# Fitting a minibinder to a DjlA-type domain

The surface this binder covers is largely helical, with exposed leucines among acidic and small polar side chains. It belongs to a co-chaperone DjlA N-terminal domain-containing protein from Phascolarctobacterium succinatutens.

Target sequence: MVNISEIYPNEAERVMFLRGLIRLAKADGVLEPEEVVFFDAAVQGLGVSVTVGAELRQILLDDIFTSPYLEMQFAKPAQGLFFVREAMLLCYADGEYSEEEQLEILSIATELNIPLKKIEEIESWVKAGVVWREAGDQLLEL

Starting 83-residue binder: MSLMKQLRDNLFAFLEANEDKPPEVRVEAIYAYWERVKEYKEKQGLSKDDINRELTEAELAAMREFLKEIAAELQAIVEKRNQ

Predicted starting complex, target first:
Amino acid sequence: MVNISEIYPNEAERVMFLRGLIRLAKADGVLEPEEVVFFDAAVQGLGVSVTVGAELRQILLDDIFTSPYLEMQFAKPAQGLFFVREAMLLCYADGEYSEEEQLEILSIATELNIPLKKIEEIESWVKAGVVWREAGDQLLEL
Amino acid sequence: MSLMKQLRDNLFAFLEANEDKPPEVRVEAIYAYWERVKEYKEKQGLSKDDINRELTEAELAAMREFLKEIAAELQAIVEKRNQ
């Protein structure tokens, strides 16, 4: 299991991950409780300072337009890929992968200069995981 | 064929054809596409529930005309930013 703080060793990168989550959460103008829970868990797992975490959380909860595109960047390609995968997993965890969320993730991945083919590969893997989990749940008759 | 599939296929074809362009140009095109799709759905009276249903032949014809219009706008974005 990869520790998220090891993927993003610098506070600037940890903040970038969190700002990406905020941008995604605001894509369709509706902040879901699952997105706040995920954000709070990421703050804890990344280990950003209490002050930085609180400031970013306030931005998450505000309804003001705050999505400056073209700000997303990471020092290593794997950091961008990891963000995109986690973003897709979060969106599928909400049950509906909205059109707004899909386009926002595509925009972020494009800003990170991730090849379109790689974006499609990650998405296919995430979708397959949903199917696999659903099949597993059906074995439990839930 | 659903609205969602048609719109996604169209945008992905554009992005594939322009993958050699700078990220900022492609991002601008993605947002412009999104705004036009929102305007199109409002003009046609389509809801979020309509994005996954099968479209009628008349709706497909209207969509093809919409896609022609937006293709010109997206191409203009690419041409303008490359200058």

All structures and binding effects here are computed, and none has been tested experimentally.

The binder's first two helices lie across target Leu103, Leu106 and Leu116, with salt bridges to Glu99 and Glu123. Each design makes swaps in the running best and replaces it only if predicted binding improves. The swaps come in groups, so an outcome belongs to the group.

## Lysine in place of Glu16, methionine in place of Glu24, leucine in place of Val37

True or false: these swaps strengthen predicted binding. False; it gets far weaker.

Lys16, on helix 1, gains a salt bridge to target Glu120. On helix 2, Met24 trades target Leu70 for Glu71, and Leu37 only grazes the surface. Binder Glu19 loses its hydrogen bond to the target's Leu116 backbone, which may outweigh the gains.

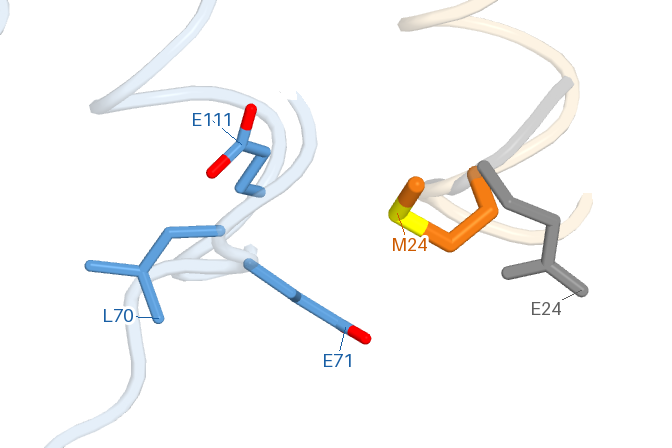
Methionine (orange) in place of Glu24 (gray), with target Leu70, Glu71 and Glu111 (blue). Each close-up shows one of several predicted models, with close polar atoms joined by dashes; the discussion ignores those that don't recur across predictions.

## Lysine in place of Met4, tryptophan in place of Leu11, methionine in place of Leu15

Would I regret ordering this design? Probably; predicted binding is much worse.

On helix 1, Met4 lies against target Glu99, and the leucines face Leu106. The variant has no reliable placement, though bulky tryptophan might crowd that patch.

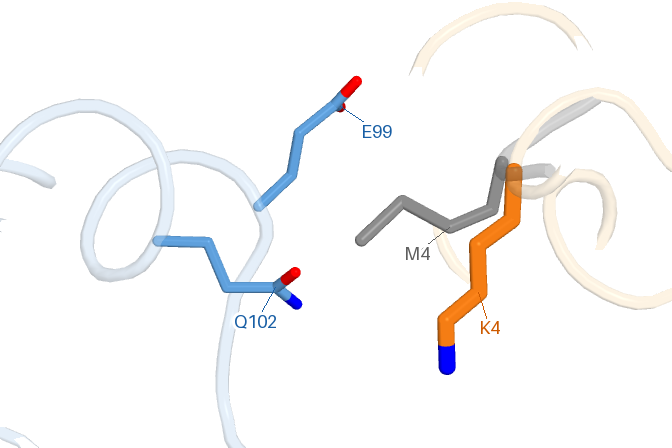
Lysine in place of Met4, overlaid on the earlier pose, with target Glu99 and Gln102.

## Proline in place of Glu24, arginine in place of Trp34, alanine in place of Glu65

Does this design weaken or strengthen the modelled association? Neither; it stays about level, and we keep the starting binder.

On helix 2, Arg34 gives up packing against target Glu99 and Glu100 but keeps Leu103, pairs with Glu104 and hydrogen-bonds to the Ala27 backbone. Pro24 leaves target Leu70, and position 65, on helix 3, stays clear. Gains and losses plausibly cancel.

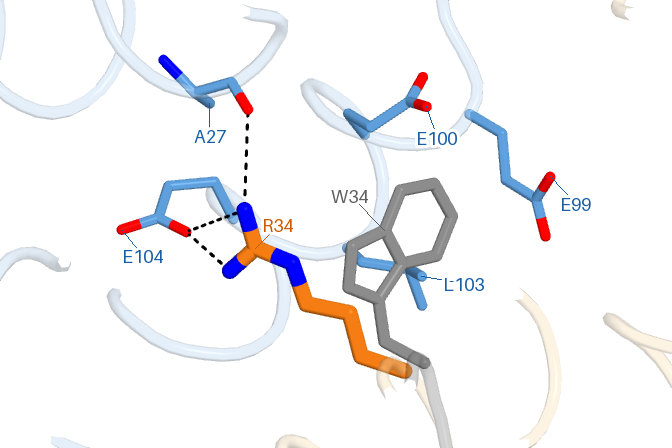
Arginine in place of Trp34, with target Ala27, Leu103 and Glu104.

## Phenylalanine in place of Leu7, alanine in place of Val27, valine in place of Ile30

True or false: this trio improves modelled binding. False; it falls sharply.

Phe7, on helix 1, finds no steady partner. On helix 2, Ala27 loses target Tyr69, Leu70 and Thr110, while Val30 trades Leu106 for Ser107. The shorter side chains probably leave the interface underfilled.

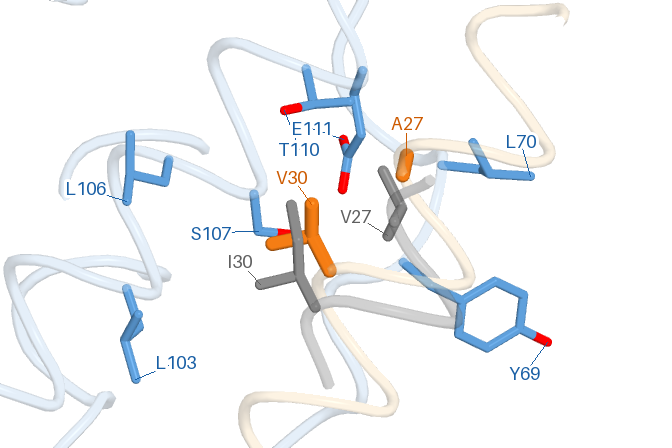
Alanine in place of Val27 and valine in place of Ile30, with target Tyr69, Leu106 and Thr110.

## Lysine in place of Arg8, isoleucine in place of Val27, phenylalanine in place of Trp34

Would I regret ordering these conservative swaps? Probably; the prediction is far worse.

The original residues pair with target Glu123, cover Thr110 and rest on Leu103, respectively. Their replacements are chemically similar, yet no dependable complex emerges, so contacts cannot explain the drop.

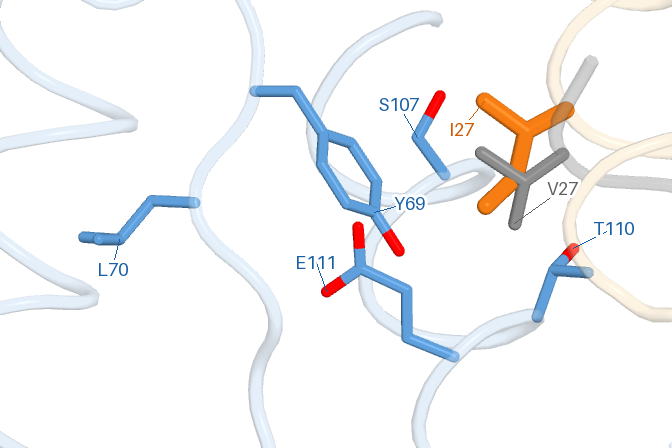
Isoleucine in place of Val27, with target Tyr69, Leu70 and Thr110.

## Aspartate in place of Arg26, lysine in place of Tyr31, aspartate in place of Trp34

Is the predicted association weaker or stronger? Much weaker, with the docking uncertain.

On helix 2, Arg26 hydrogen-bonds to target Asn113, and Tyr31 to target Arg23 and Glu104. Besides removing those side chains, the swaps bring negative charge toward an acidic surface, which likely repels it.

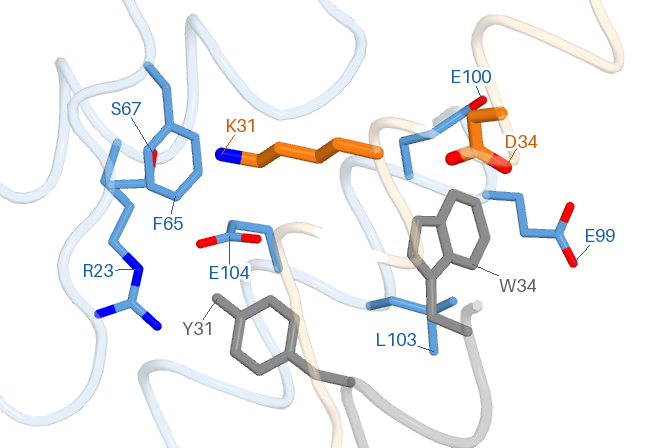
Lysine in place of Tyr31 and aspartate in place of Trp34, overlaid on the earlier pose, with target Arg23, Glu100 and Glu104.

## Alanine in place of Ile30, leucine in place of Trp34, tyrosine in place of Lys48

True or false: computed binding tightens. False; it loosens greatly.

The binder shifts. Leu34 moves onto target Leu106 and Thr110, formerly covered by Ile30, and the loop's Tyr48 reaches target Tyr69 and Leu70. Binder Leu15 and Glu19 lose their holds, suggesting that the new packing costs the old fit.

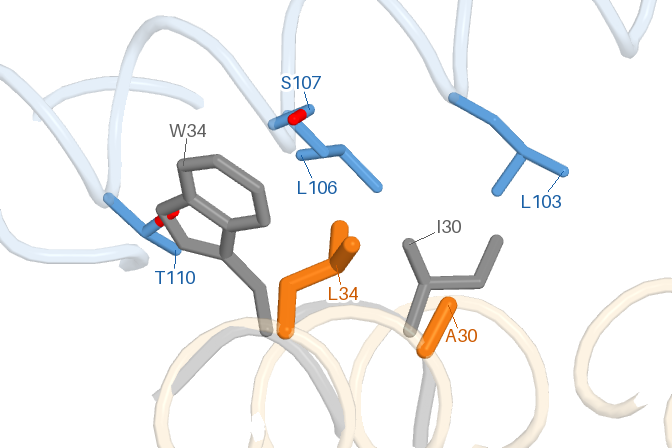
Leucine in place of Trp34 and alanine in place of Ile30, the old binder overlaid on the new pose, with target Leu106 and Thr110.

## Valine in place of Pro23, arginine in place of Tyr31, methionine in place of Trp34

Would I regret ordering this one? No, predicted binding improves, and it becomes the running best.

Along helix 2, Val23 adds target Glu111 to proline's contact with Asn113. Arg31 turns tyrosine's hydrogen bond with target Glu104 into a salt bridge and hydrogen-bonds to Ser107, despite the like charge of nearby target Arg23. Flexible Met34 lies on target Leu103 and Glu104, and binder Lys41 gains a bridge to Glu100. Better charge matching may be the benefit.

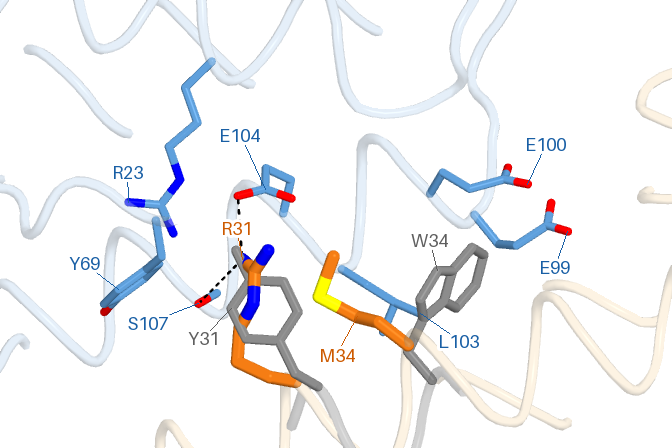
Arginine in place of Tyr31 and methionine in place of Trp34, with target Arg23, Leu103, Glu104 and Ser107.

## Alanine in place of Leu3, glutamine in place of Glu16, leucine in place of Tyr33

Do these swaps weaken or strengthen the modelled association? They weaken it.

The helix 1 swaps barely alter any contact, and Leu33, on helix 2, actually packs better against target Leu103. Binder Asp49 now sits near target Glu96, a possible repulsion, but the contacts offer little explanation.

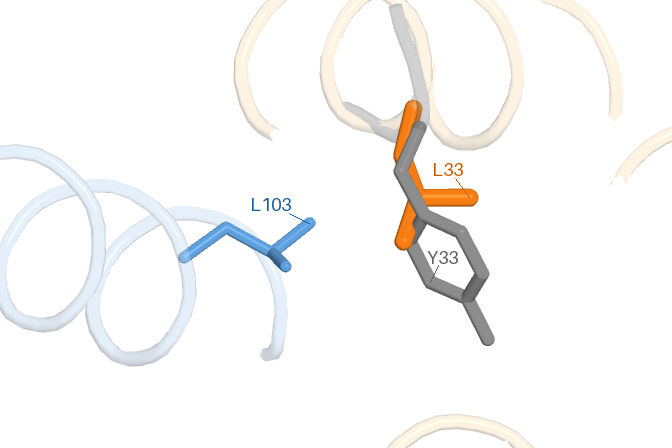
Leucine in place of Tyr33, with target Leu103.

## Tyrosine in place of Arg31, phenylalanine in place of Met34, threonine in place of Ile51

True or false: this combination strengthens predicted binding. False, by a wide margin.

Tyr31 restores its hydrogen bonds but forfeits the salt bridge to target Glu104, a plausible cost. Phe34 keeps target Leu103 and trades Glu104 for Glu100, while the loop's Thr51 merely brushes Glu99.

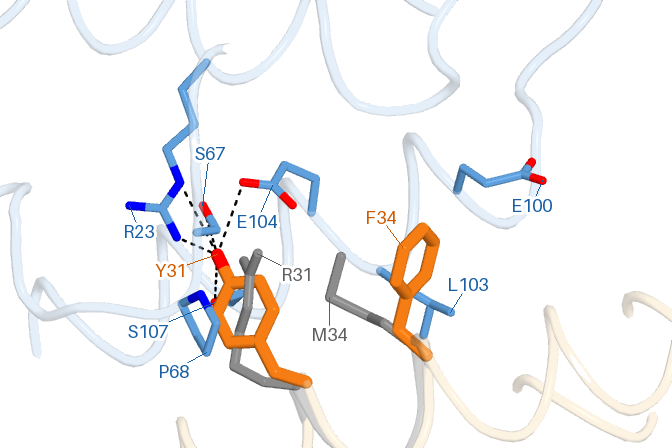
Tyrosine in place of Arg31 and phenylalanine in place of Met34, with target Glu100, Leu103 and Glu104.

## Serine in place of Val23, histidine in place of Arg31, histidine in place of Met34

Would I regret this order? Probably; modelled binding drops steeply.

Ser23 scarcely reaches the target. The histidines retain target Ser107 and Leu103, but neither engages Glu104. Shorter and mostly uncharged, histidine seems a poor substitute for arginine here.

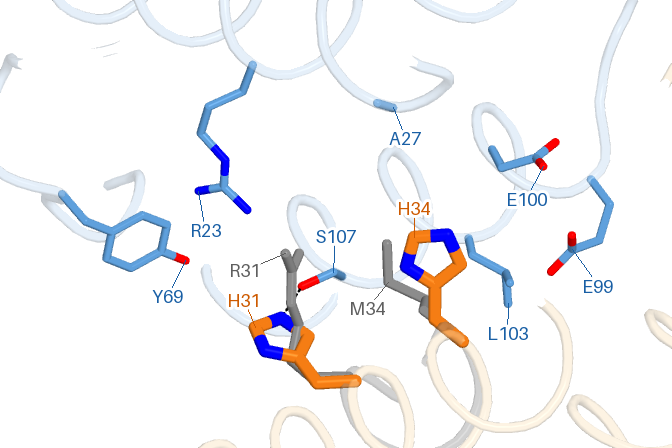
Histidine in place of both Arg31 and Met34, with target Leu103 and Ser107.

## Glutamate in place of Arg26, phenylalanine in place of Tyr33, methionine in place of Lys41

Does the computed association weaken or strengthen? It weakens greatly, leaving no trustworthy pose.

On helix 2, Tyr33 is marginal, but Arg26 holds target Thr110 and Asn113, and Lys41 bridges Glu99 and Glu100. Stripping these positive charges probably suits the acidic surface badly.

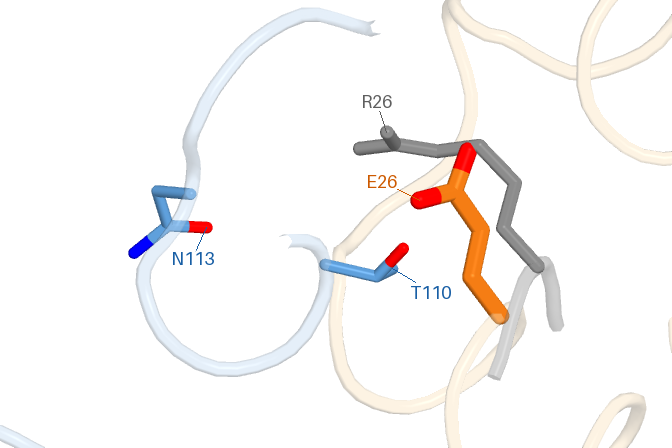
Glutamate in place of Arg26, with target Thr110 and Asn113.

## Histidine in place of Leu7, asparagine in place of Val23, glutamine in place of Met34

True or false: these polar swaps help predicted binding. False; it is far weaker.

The newcomers hydrogen-bond to target Glu99, the Thr110 backbone and Glu104, respectively. However, binder Glu19 and Arg26 lose their hydrogen bonds, and Met4 leaves Glu99. New polar contacts must pay for displacing water, and these apparently fail to compensate.

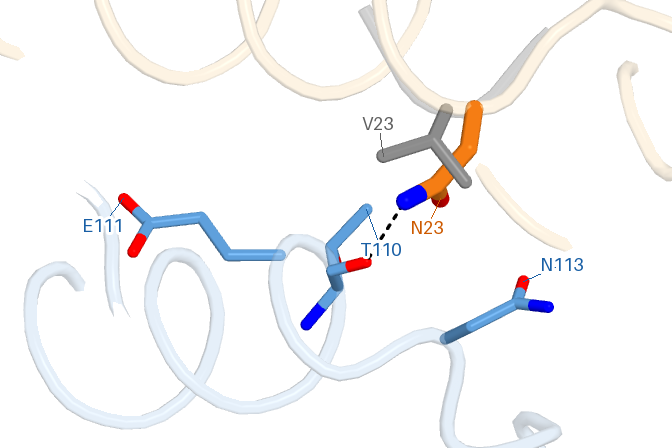
Asparagine in place of Val23, with target Thr110, Glu111 and Asn113.

## Isoleucine in place of Glu19, leucine in place of Val23, lysine in place of Tyr33

Would I regret ordering this trio? Probably; the prediction is much poorer, and the binder's position unresolved.

Isoleucine's side chain cannot make loop residue Glu19's hydrogen bond to the target's Leu116 backbone. Leu23 adds bulk where valine meets target Asn113, and Lys33 puts charge near Leu103. Any could contribute.

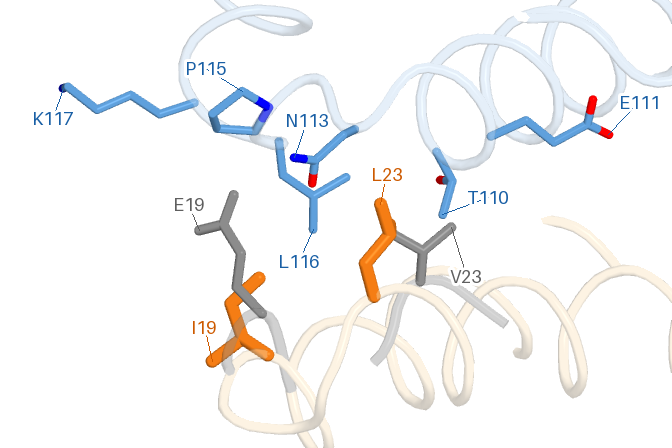
Leucine in place of Val23 and isoleucine in place of Glu19, with target Asn113 and Leu116.

## Glutamine in place of Leu7, lysine in place of Arg8, glutamine in place of Leu11

Is the modelled association weakened or strengthened? Severely weakened.

Lys8 preserves the bridge to target Glu123. Both glutamines settle on target Leu103, with position 11 abandoning Leu106, and binder Arg26 and Ile30 lose their packing on Thr110. Polar amides likely make poor covers for leucines.

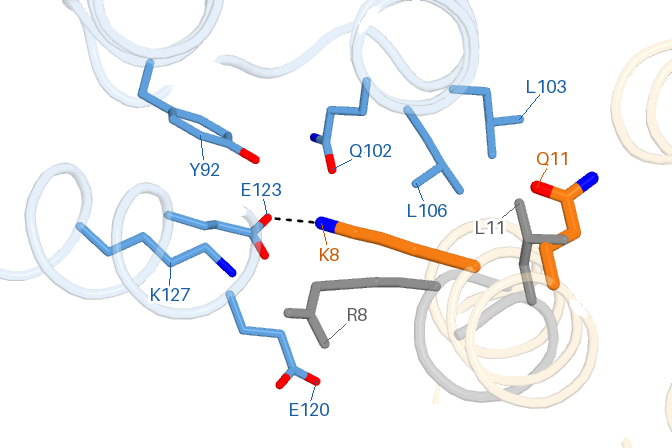
Lysine in place of Arg8 and glutamine in place of Leu11, with target Leu103, Leu106 and Glu123.

## Aspartate in place of Glu19, arginine in place of Met34, arginine in place of Ile51

True or false: these swaps raise predicted affinity. False; it falls a long way.

Arg34 and Arg51 pair with target Glu104 and Glu96, but binder Arg31 leaves Glu104 and Ser107 for Glu111. Shorter Asp19 misses the target's Leu116 backbone. Arg34 appeared harmless alongside Tyr31, so competition between arginines, or the lost backbone bond, may matter.

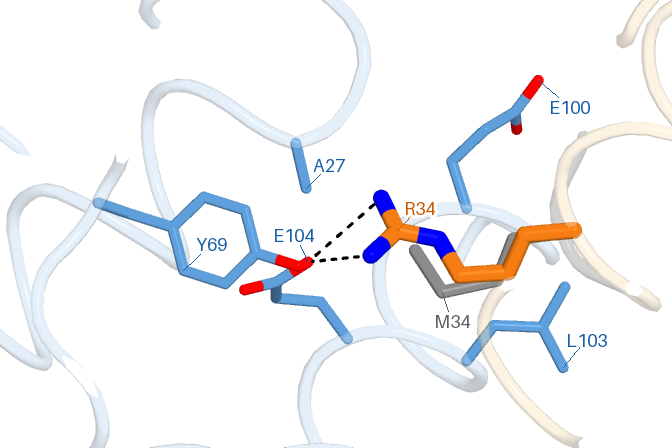
Arginine in place of Met34, with target Leu103 and Glu104.

## Tryptophan in place of Met4, valine in place of Leu7, leucine in place of Val37

Would I regret ordering this design? No; predicted binding improves, making it the running best.

Where Met4 packs only on target Glu99, Trp4's broad ring also covers Gln102 and Leu103 and hydrogen-bonds to Gln102. Val7 withdraws from the target, and Leu37 remains peripheral. The contacts point toward tryptophan, though it is never tested alone.

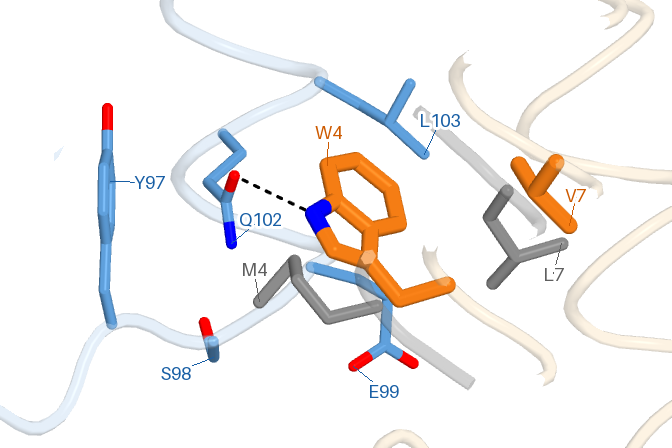
Tryptophan in place of Met4 and valine in place of Leu7, with target Glu99, Gln102 and Leu103.

## Tryptophan in place of Phe12, phenylalanine in place of Leu15, arginine in place of Lys41

Do these larger residues weaken or strengthen the predicted association? They weaken it.

All keep their partners. On helix 1, Trp12 adds a hydrogen bond to target Glu120, and Phe15 reaches Thr110. Yet binder Ile30 loses Thr110 and Glu16 nears the like-charged Glu120, hinting that extra bulk disturbs the fit.

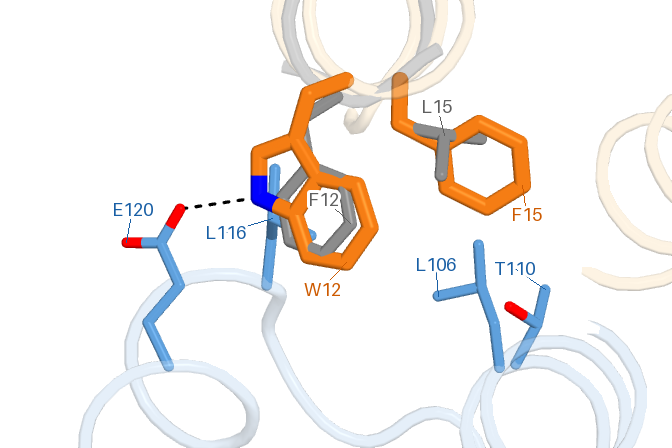
Tryptophan in place of Phe12 and phenylalanine in place of Leu15, with target Leu106, Thr110, Leu116 and Glu120.

## Serine in place of Arg26, lysine in place of Ile30, glutamine in place of Arg31

True or false: modelled binding improves. False; it is far worse, with no convincing arrangement.

Serine probably cannot reach target Asn113, glutamine cannot form a salt bridge with Glu104, and lysine would bring charge onto Leu106, where isoleucine packs.

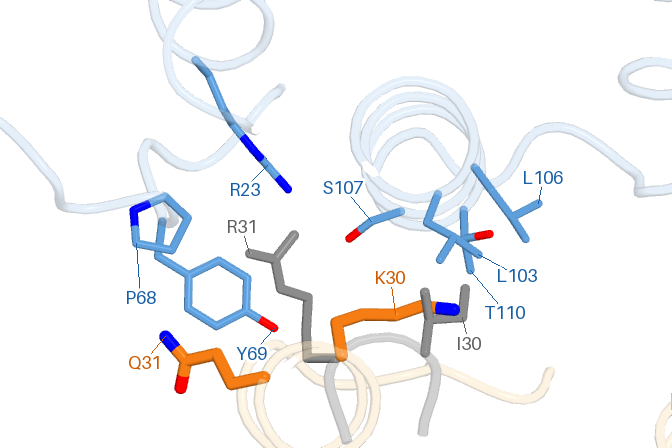
Lysine in place of Ile30 and glutamine in place of Arg31, overlaid on the earlier pose, with target Leu106, Ser107 and Thr110.

## What this target wants from a binder

The overall best carries Trp4, Val7, Val23, Arg31, Met34 and Leu37. It is predicted to bind better than the start, with a confidently modelled interface.

Final sequence: MSLWKQVRDNLFAFLEANEDKPVEVRVEAIRAYMERLKEYKEKQGLSKDDINRELTEAELAAMREFLKEIAAELQAIVEKRNQ

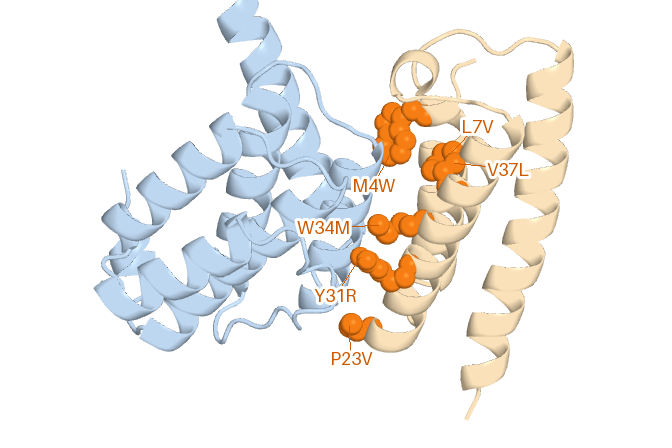
The final complex, with the target pale blue, the binder pale orange and changed side chains as orange spheres.

The predictions favor a fitted hydrophobic center: binder Leu11, Phe12, Leu15 and Ile30 around target Leu106, with Val23 and Val27 against Glu111, and Trp4 and Met34 on Leu103. Around it they favor positive side chains, with binder Arg8, Arg31 and Lys41 meeting target Glu123, Glu104 and the Glu99–Glu100 pair. Binder Glu19 and Arg26 supply long polar reaches to the target's Leu116 backbone and Asn113.

With the caution that every swap comes in a group, the models argue against shrinking, enlarging or adding polarity to the center, putting acids at binder positions 26 or 34, and gaining new contacts at the expense of established ones.